The binding site on TusD, a sulfur transfer complex subunit from Pasteurellaceae, poses a problem of mixed chemistry. Greasy side chains from a helix and a strand lie close to several arginines, so a binder must cover a water-repelling patch while accommodating the positive charges around it.

The target sequence: MRYVLQVTQPLYGGQGSALALQLAQTLLKCGHQLDQVFFYREGVYHGNAYTYPASDEPNLLLQWQAFARQYQVRLNLCVAAAQRRGVVSAQSAVDGMQDNLAAGFEIAGLGEFTRAVLDADRLISI

The starting design, a 64-residue minibinder: GAEEILETIETIEEMVRDLFREMKTASKKEKVEIQEDINDLENILKALYKRREKERRREARRAQ

Folding the sequences together gives this model.
């Protein structure tokens, strides 16, 4: 089956990111297709390169980046949600903002997401 | 199946509600961009409603 995964929960502060990553890995290990992971609302914080785990937390940013490299999965941040939360690329930065987009993540509009949802068998939101 | 399509519809409807809330405090330029996003989401909702109804009917015929 073809999936799109939406992640609305932030990288840290709960179990949502870890669960989303586990689900994404499981889908691909089972032979399903994952078009993209779409980060929305607070989920866009996954793409902030200036994050660092507490001493008792795993480095989930590195785990997401490794996942994307291994499976060649696009990690897309909603452009509007990212700008409002201070996550920008060189192309999406305004008013003197500096590019802080983590490697492996892309800024994307809703048009790409909506087309992927129509082409997919299922959308899962965490 | 029809249940999975309904879950997708509910997720997209929630995104539309978010965008309407954001519209209330948006600048003039931001309102144009938010309206374009709402239009995109509503267009796929129309397609998803039709797809769900078709699948619901298919499932009902198979249960006979």
């Amino acid at each position: 089956m073809r999936y799109v995964l939406q992640v609305t929960q932030p990288l840290y502060g709960g179990q949502g990111s870890a669960l989303a990553l586990q689900l994404a890995q499981t889908l691909l290990k089972c032979g399903h297709q994952l078009d993209q992971v779409f980060f929305y609302r607070e989920g866009v914080y996954h793409g902030n390169a200036y994050t660092y785990p507490a001493s008792d937390e795993p480095n989930l940013l590195l785990q997401w980046q490794a996942f994307a490299r291994q499976y060649q999965v696009r990690l897309n941040l909603c452009v509007a949600a990212a700008q409002r939360r201070g996550v920008v690329s060189a192309q999406s930065a305004v008013d003197g903002m500096q590019d802080n987009l983590a490697a492996g993540f892309e800024i994307a509009g809703l048009g790409e997401f909506t087309r992927a949802v129509l082409d997919a068998d299922r959308l899962i939101s965490i | 199946g029809a249940e999975e399509i309904l879950e997708t519809i509910e997720t997209i409807e929630e995104m539309v509600r978010d965008l309407f809330r954001e519209m209330k405090t948006a600048s003039k330029k931001e309102k144009v961009e938010i309206q374009e996003d709402i239009n995109d989401l509503e267009n796929i909702l129309k397609a998803l409603y039709k797809r769900r109804e078709k699948e619901r009917r298919r499932e009902a015929r198979r249960a006979q």

At the start, the binder's first helix lay against the target's Tyr40, Phe113 and Leu123 and formed salt bridges with Arg41, Arg84 and Arg122. Its second helix covered the target's Leu110, Thr114, Val117 and Leu118. Each round made substitutions in the best design so far and was judged against it. All structures and effects on binding described here were computed, not measured.

## Round 1: Positions 14, 44 and 48

Changing Glu14 to Gln, Ile44 to Phe and Leu48 to Val made predicted affinity far lower. Glu14 had paired with the target's Arg41, and the other two had shared its Leu118. The variant could not be placed with confidence, leaving lost charge and altered shape both under suspicion.

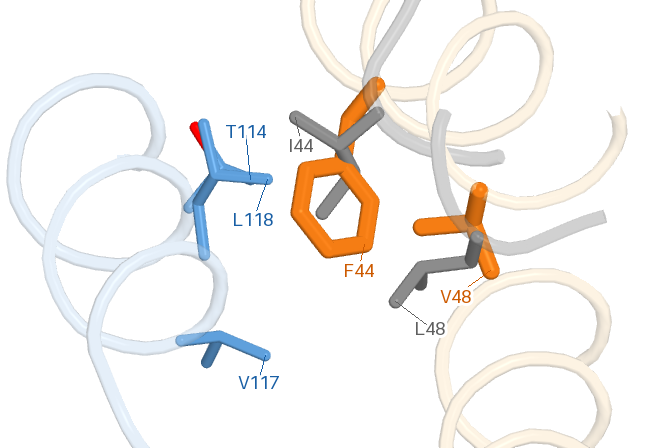
Ile44 to Phe and Leu48 to Val by the target's Thr114, Val117 and Leu118, with old side chains gray, new ones orange and target residues blue. Dashes in these pictures mark polar contacts in a single prediction; some don't hold up in repeat predictions, and the text doesn't count them.

## Round 2: Positions 8, 18 and 57

With Thr8 to Met, Asp18 to Tyr and Arg57 to Ala, the design outperformed the start in silico, and all three were kept. Met8 reached the target's Arg122 as well as Leu123. Tyr18 traded a salt bridge for contact with the target's Tyr40 and Arg41, while position 57 stayed clear of the interface. Glu14 also lost its salt bridge, so broader coverage may have outweighed charge pairing.

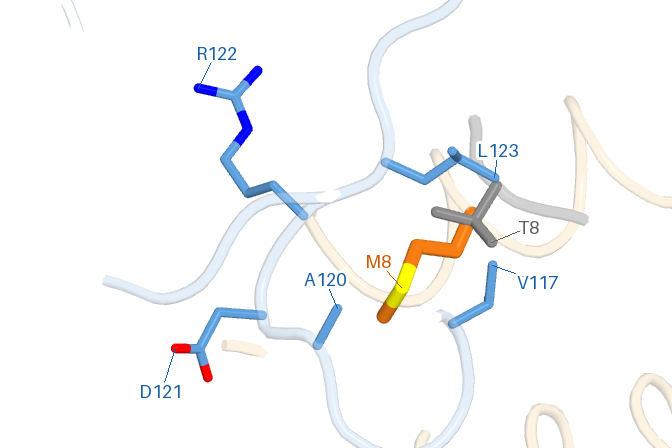
Thr8 to Met beside the target's Arg122 and Leu123.

## Round 3: Positions 18, 44 and 51

Tyr18 to Phe, Ile44 to Val and Arg51 to Ala together underperformed badly in silico, with no reliable binding geometry. The changes removed a hydroxyl, a methyl group and an arginine that had hydrogen-bonded to the target's backbone at Leu118 and Ala120. Their separate costs are unknown.

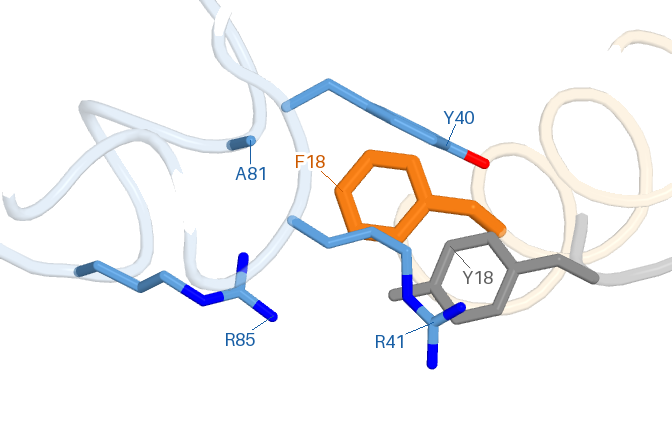
Tyr18 to Phe near the target's Tyr40, Arg41 and Arg85.

## Round 4: Positions 22, 40 and 54

Predicted affinity was lower after Glu22 to Leu, Asp40 to Tyr and Lys54 to Val. Leu22 still touched the target's Arg84 but could not form the old salt bridge. The binder's new Tyr40 reached the target's Gly111, and position 54 remained out of contact. These mixed changes offer no clear explanation.

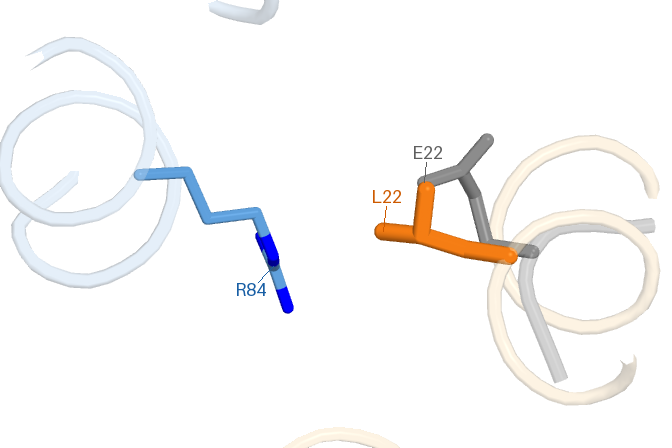
Glu22 to Leu next to the target's Arg84.

## Round 5: Positions 7, 15 and 18

Glu7 to Lys, Met15 to Arg and Tyr18 to Lys sent predicted affinity sharply lower, and the complex became uncertain. The original residues had met the target's Arg122, Phe113, Tyr40 and Arg41. Three new positive charges plausibly suited neither the arginines nor the aromatic rings' greasy surroundings.

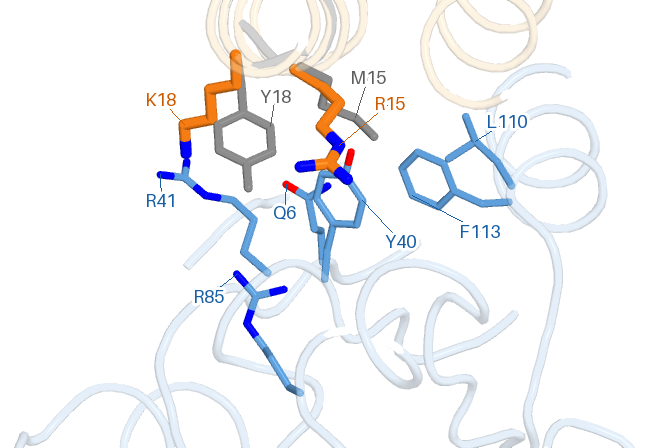
Met15 to Arg and Tyr18 to Lys, overlaid on the earlier pose by the target's Tyr40, Arg41 and Phe113.

## Round 6: Positions 15 and 48

A variant carrying Met15 to Lys and Leu48 to Phe fell far behind in silico, and no dependable arrangement emerged. Lysine resembles methionine in length, but its charged tip would be costly to bury against the target's Tyr40 and Phe113. Phe48 may also have crowded the target's Leu118.

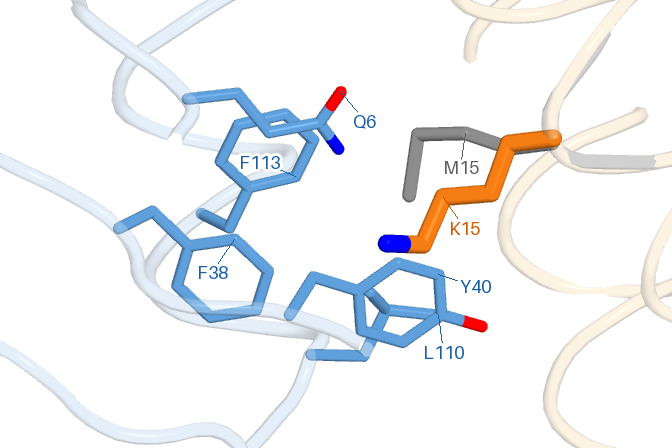
Met15 to Lys, overlaid on the earlier pose near the target's Tyr40 and Phe113.

## Round 7: Position 19

Leu19 to Glu raised predicted affinity and was carried forward. Leucine had only grazed the target's Tyr40, whereas glutamate accepted a hydrogen bond from it. The binder's Tyr18 also gained a hydrogen bond to the target's Arg85. This edge of the site apparently rewards a well-placed polar partner.

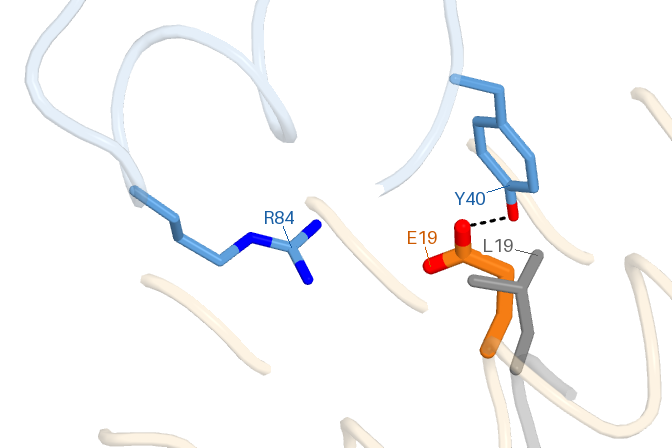
Leu19 to Glu beside the target's Tyr40 and Arg84.

## Round 8: Positions 12 and 14

Ile12 to Leu with Glu14 to Lys left predicted affinity about level, and neither was kept. Leu12 only brushed the target's Phe113, and a few contacts elsewhere faded. Glu14 was by now scarcely touching the target's Arg41, which may be why reversing its charge was tolerated.

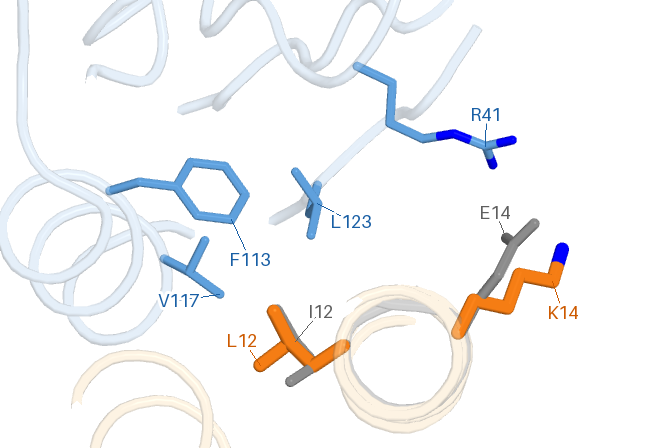
Ile12 to Leu and Glu14 to Lys near the target's Phe113, Val117 and Arg41.

## Round 9: Positions 18, 19 and 51

The combination of Tyr18 to Ile, Glu19 to Asp and Arg51 to Gln underperformed by a wide margin in silico. Asp19 preserved the hydrogen bond to the target's Tyr40. Ile18, however, lost the target's Tyr40 and Arg85, and Gln51 made neither of arginine's backbone hydrogen bonds, so those two are the likelier causes.

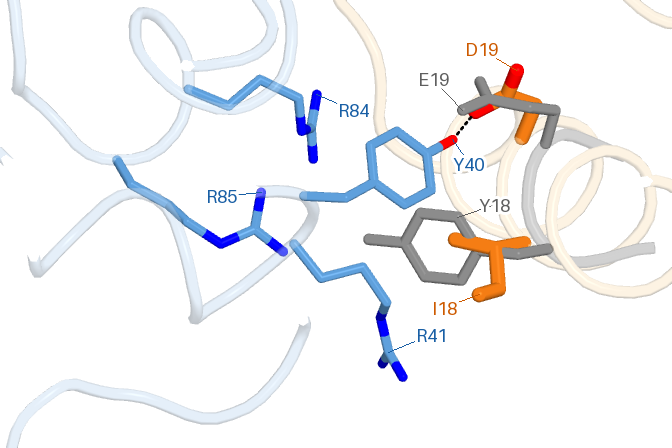
Tyr18 to Ile and Glu19 to Asp by the target's Tyr40, Arg41 and Arg85.

## Round 10: Positions 7, 19 and 41

Glu7 to Met, Glu19 to Arg and Leu41 to Met gave much lower predicted affinity. Met41 still met the target's Leu110, but the salt bridge from position 7 to its Arg122 and the hydrogen bond to its Tyr40 vanished. Several nonpolar contacts went too. Removing two acids probably suited this arginine-rich surface poorly.

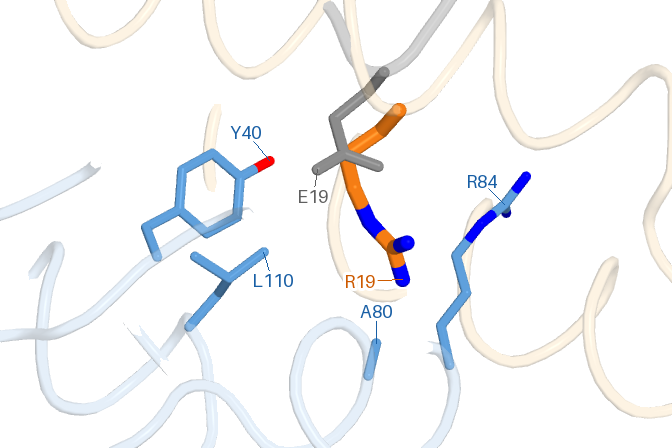
Glu19 to Arg near the target's Tyr40, Ala80 and Arg84.

## Round 11: Position 11

On its own, Thr11 to Asn lowered predicted affinity. Both residues touched the target's Leu123, though the binder's Met8 lost contact with the target's Ala120. Asparagine lacks threonine's methyl group, and its amide is probably a poorer neighbor for leucine.

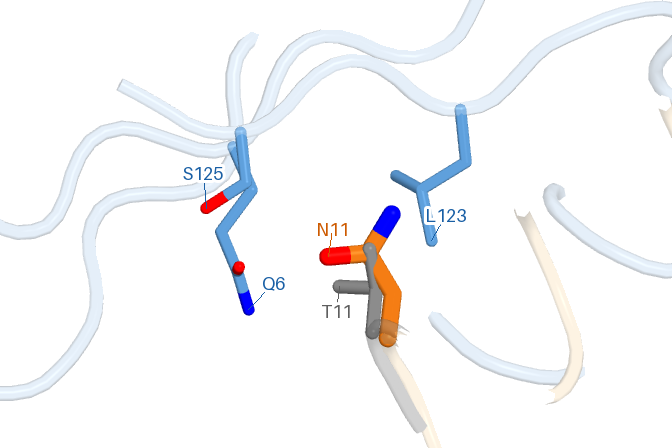
Thr11 to Asn against the target's Leu123.

## Round 12: Positions 11 and 47

Predicted affinity was higher with Thr11 to Ile and Ala47 to Glu, and both were retained. Ile11 extended along the target's strand from Leu123 to Ile124 and Ser125, while Glu47 leaned on its Leu118, which alanine had hardly reached. Either could have helped, although round 11 also suggests that position 11 prefers nonpolar surface.

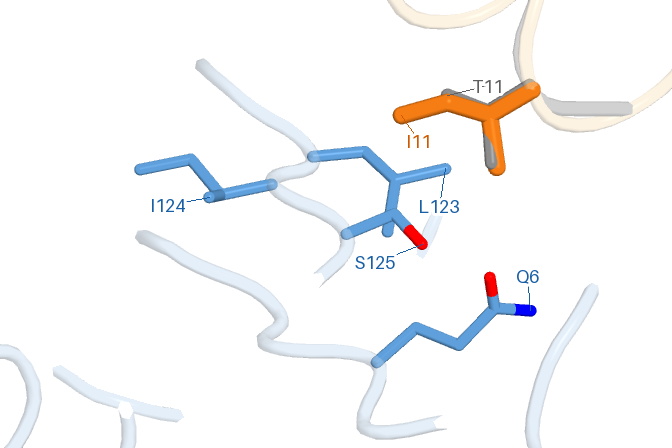
Thr11 to Ile along the target's Leu123, Ile124 and Ser125.

## Round 13: Positions 8 and 15

Met8 to Thr and Met15 to Ile produced a large drop in predicted affinity. Met8 had by now spread across the target's Val117 and Ala120 through Leu123, but threonine reached only Leu123. Ile15 kept both aromatic partners, while the binder's Ile12 lost the target's Phe113. Shorter side chains seem to have left the surface less well covered.

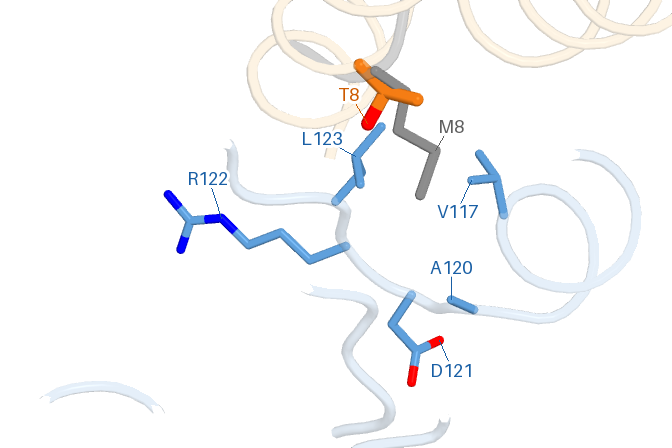
Met8 to Thr by the target's Val117, Ala120, Arg122 and Leu123.

## Round 14: Position 15

The single substitution Met15 to Asn underperformed in silico. Asparagine stayed against the target's Tyr40 and added a hydrogen bond to Gln6, but let go of Phe113. The new bond apparently did not repay the lost hydrophobic contact.

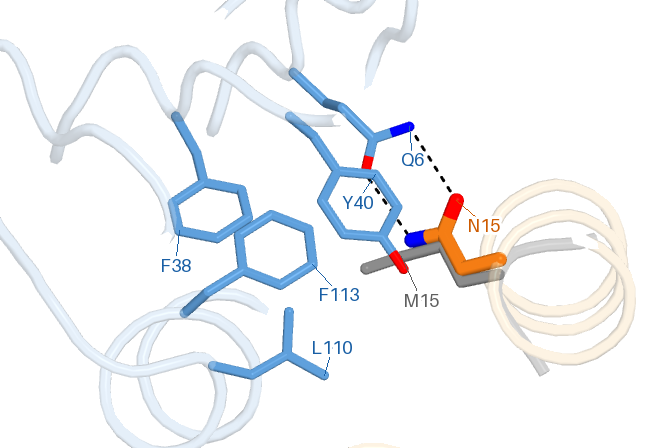
Met15 to Asn among the target's Gln6, Tyr40 and Phe113.

## Round 15: Positions 8, 14 and 51

Met8 to Tyr, Glu14 to Phe and Arg51 to Asn left predicted affinity far lower and the binder's placement unresolved. A rigid ring may not fit where methionine lay beside the target's Val117 and Arg122, and asparagine may be too short to reach its Leu118 backbone. Glu14 had little contact to lose.

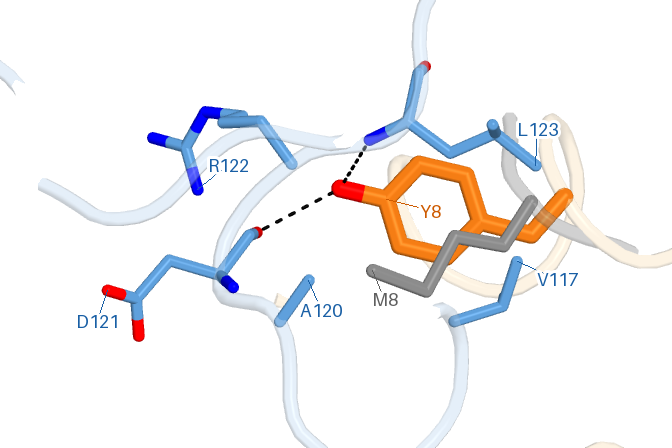
Met8 to Tyr near the target's Val117, Ala120, Arg122 and Leu123.

## Round 16: Positions 12, 15 and 44

After Ile12 to Tyr, Met15 to Ala and Ile44 to Arg, the design underperformed severely in silico. The binder adopted a different pose, with Tyr12 at the target's Gly111, Ala15 at its Thr114 and Arg44 without a steady partner. Replacing three central hydrophobic residues probably removed what had held the original orientation.

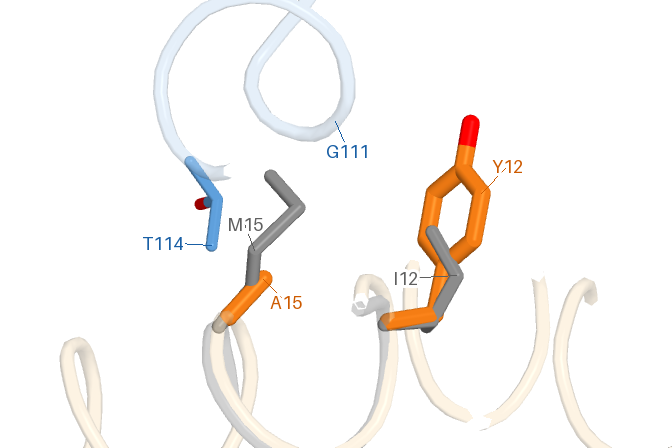
Met15 to Ala and Ile12 to Tyr by the target's Gly111 and Thr114, with the old binder overlaid on the new pose.

## Round 17: Positions 22, 40 and 44

Glu22 to Ile, Asp40 to Tyr and Ile44 to Ala outperformed the best design so far in silico, and all were adopted. Ile22 gave up the salt bridge to the target's Arg84. The binder's Tyr40 lay over the target's Leu110 and Gly111, and Ala44 kept Thr114 and Leu118 but not Val117. The same tyrosine appeared in round 4's setback, so context seems to matter; perhaps the smaller Ala44 let it settle closer.

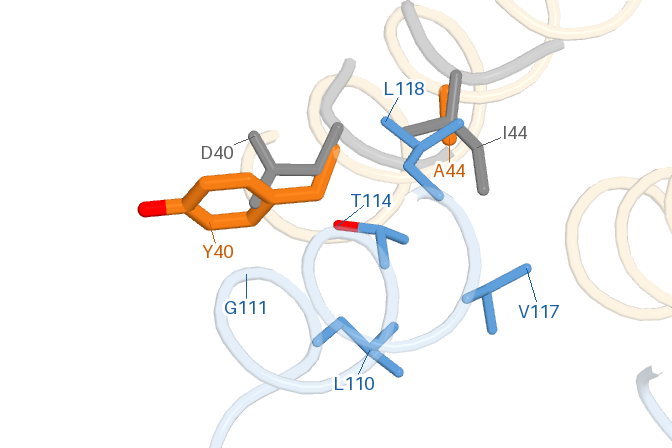
Ile44 to Ala and Asp40 to Tyr facing the target's Leu110, Gly111, Thr114 and Leu118.

## Round 18: Position 51

Arg51 to Lys made no appreciable difference to predicted affinity, so arginine stayed. Lysine made less packing contact with the target's Leu118 but kept the hydrogen bond to its backbone, suggesting that either long, positive donor can serve.

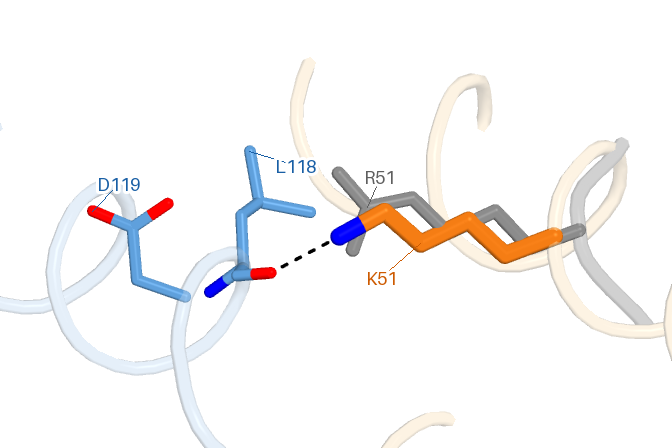
Arg51 to Lys beside the target's Leu118 and Asp119.

## Round 19: Position 8

Met8 to Ile performed about equally in silico and was not kept. Isoleucine held the target's Arg122 and picked up Leu123, while losing Val117, Ala120 and Asp121. The salt bridge to Arg122 passed from the binder's Glu7 to Glu4. These exchanges seem to have balanced out.

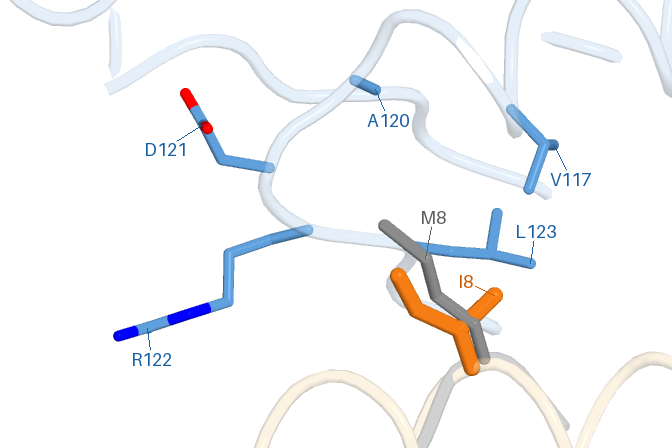
Met8 to Ile by the target's Val117, Arg122 and Leu123.

## What this target wants

The best design overall came from round 17, with a confidently modelled interface and far higher predicted affinity than the start. It carried Met8, Ile11, Tyr18, Glu19, Ile22, Tyr40, Ala44, Glu47 and Ala57 as its changes.

The final sequence: GAEEILEMIEIIEEMVRYEFRIMKTASKKEKVEIQEDINYLENALKELYKRREKERAREARRAQ

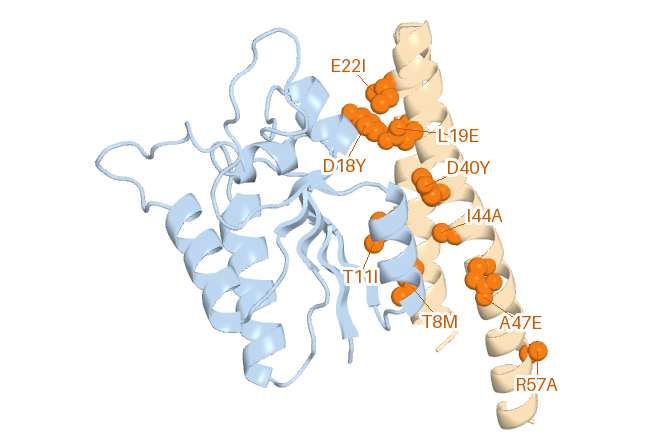
The final complex, with the target pale blue, the binder pale orange and side chains that differ from the start as orange spheres.

On the binder's first helix, the predictions favor a hydrophobic core: Met or Ile at position 8 by the target's Arg122, Ile at 11 along its strand, and Met at 15 against its Tyr40 and Phe113. Around that core they favor Tyr18 for both packing and hydrogen bonding, an acid at 19 for the target's Tyr40, and an acid within reach of its Arg122.

On the second helix, the favored arrangement covers the target's Leu110 with Tyr40 and Leu41, places a small Ala44 alongside, and surrounds the target's Leu118 with Glu47, Leu48 and Arg or Lys at 51. Several of these preferences rest on combined substitutions and are correspondingly less certain. The starting salt bridges to the target's Arg41 and Arg84 were dispensable in the models.

The predictions argue most directly against asparagine at binder positions 11 and 15. Combined changes also caution against positive charge at 7, 15, 18 or 19, aromatic rings at 8, 12, 44 or 48, and side chains at 51 too short to reach the target's backbone.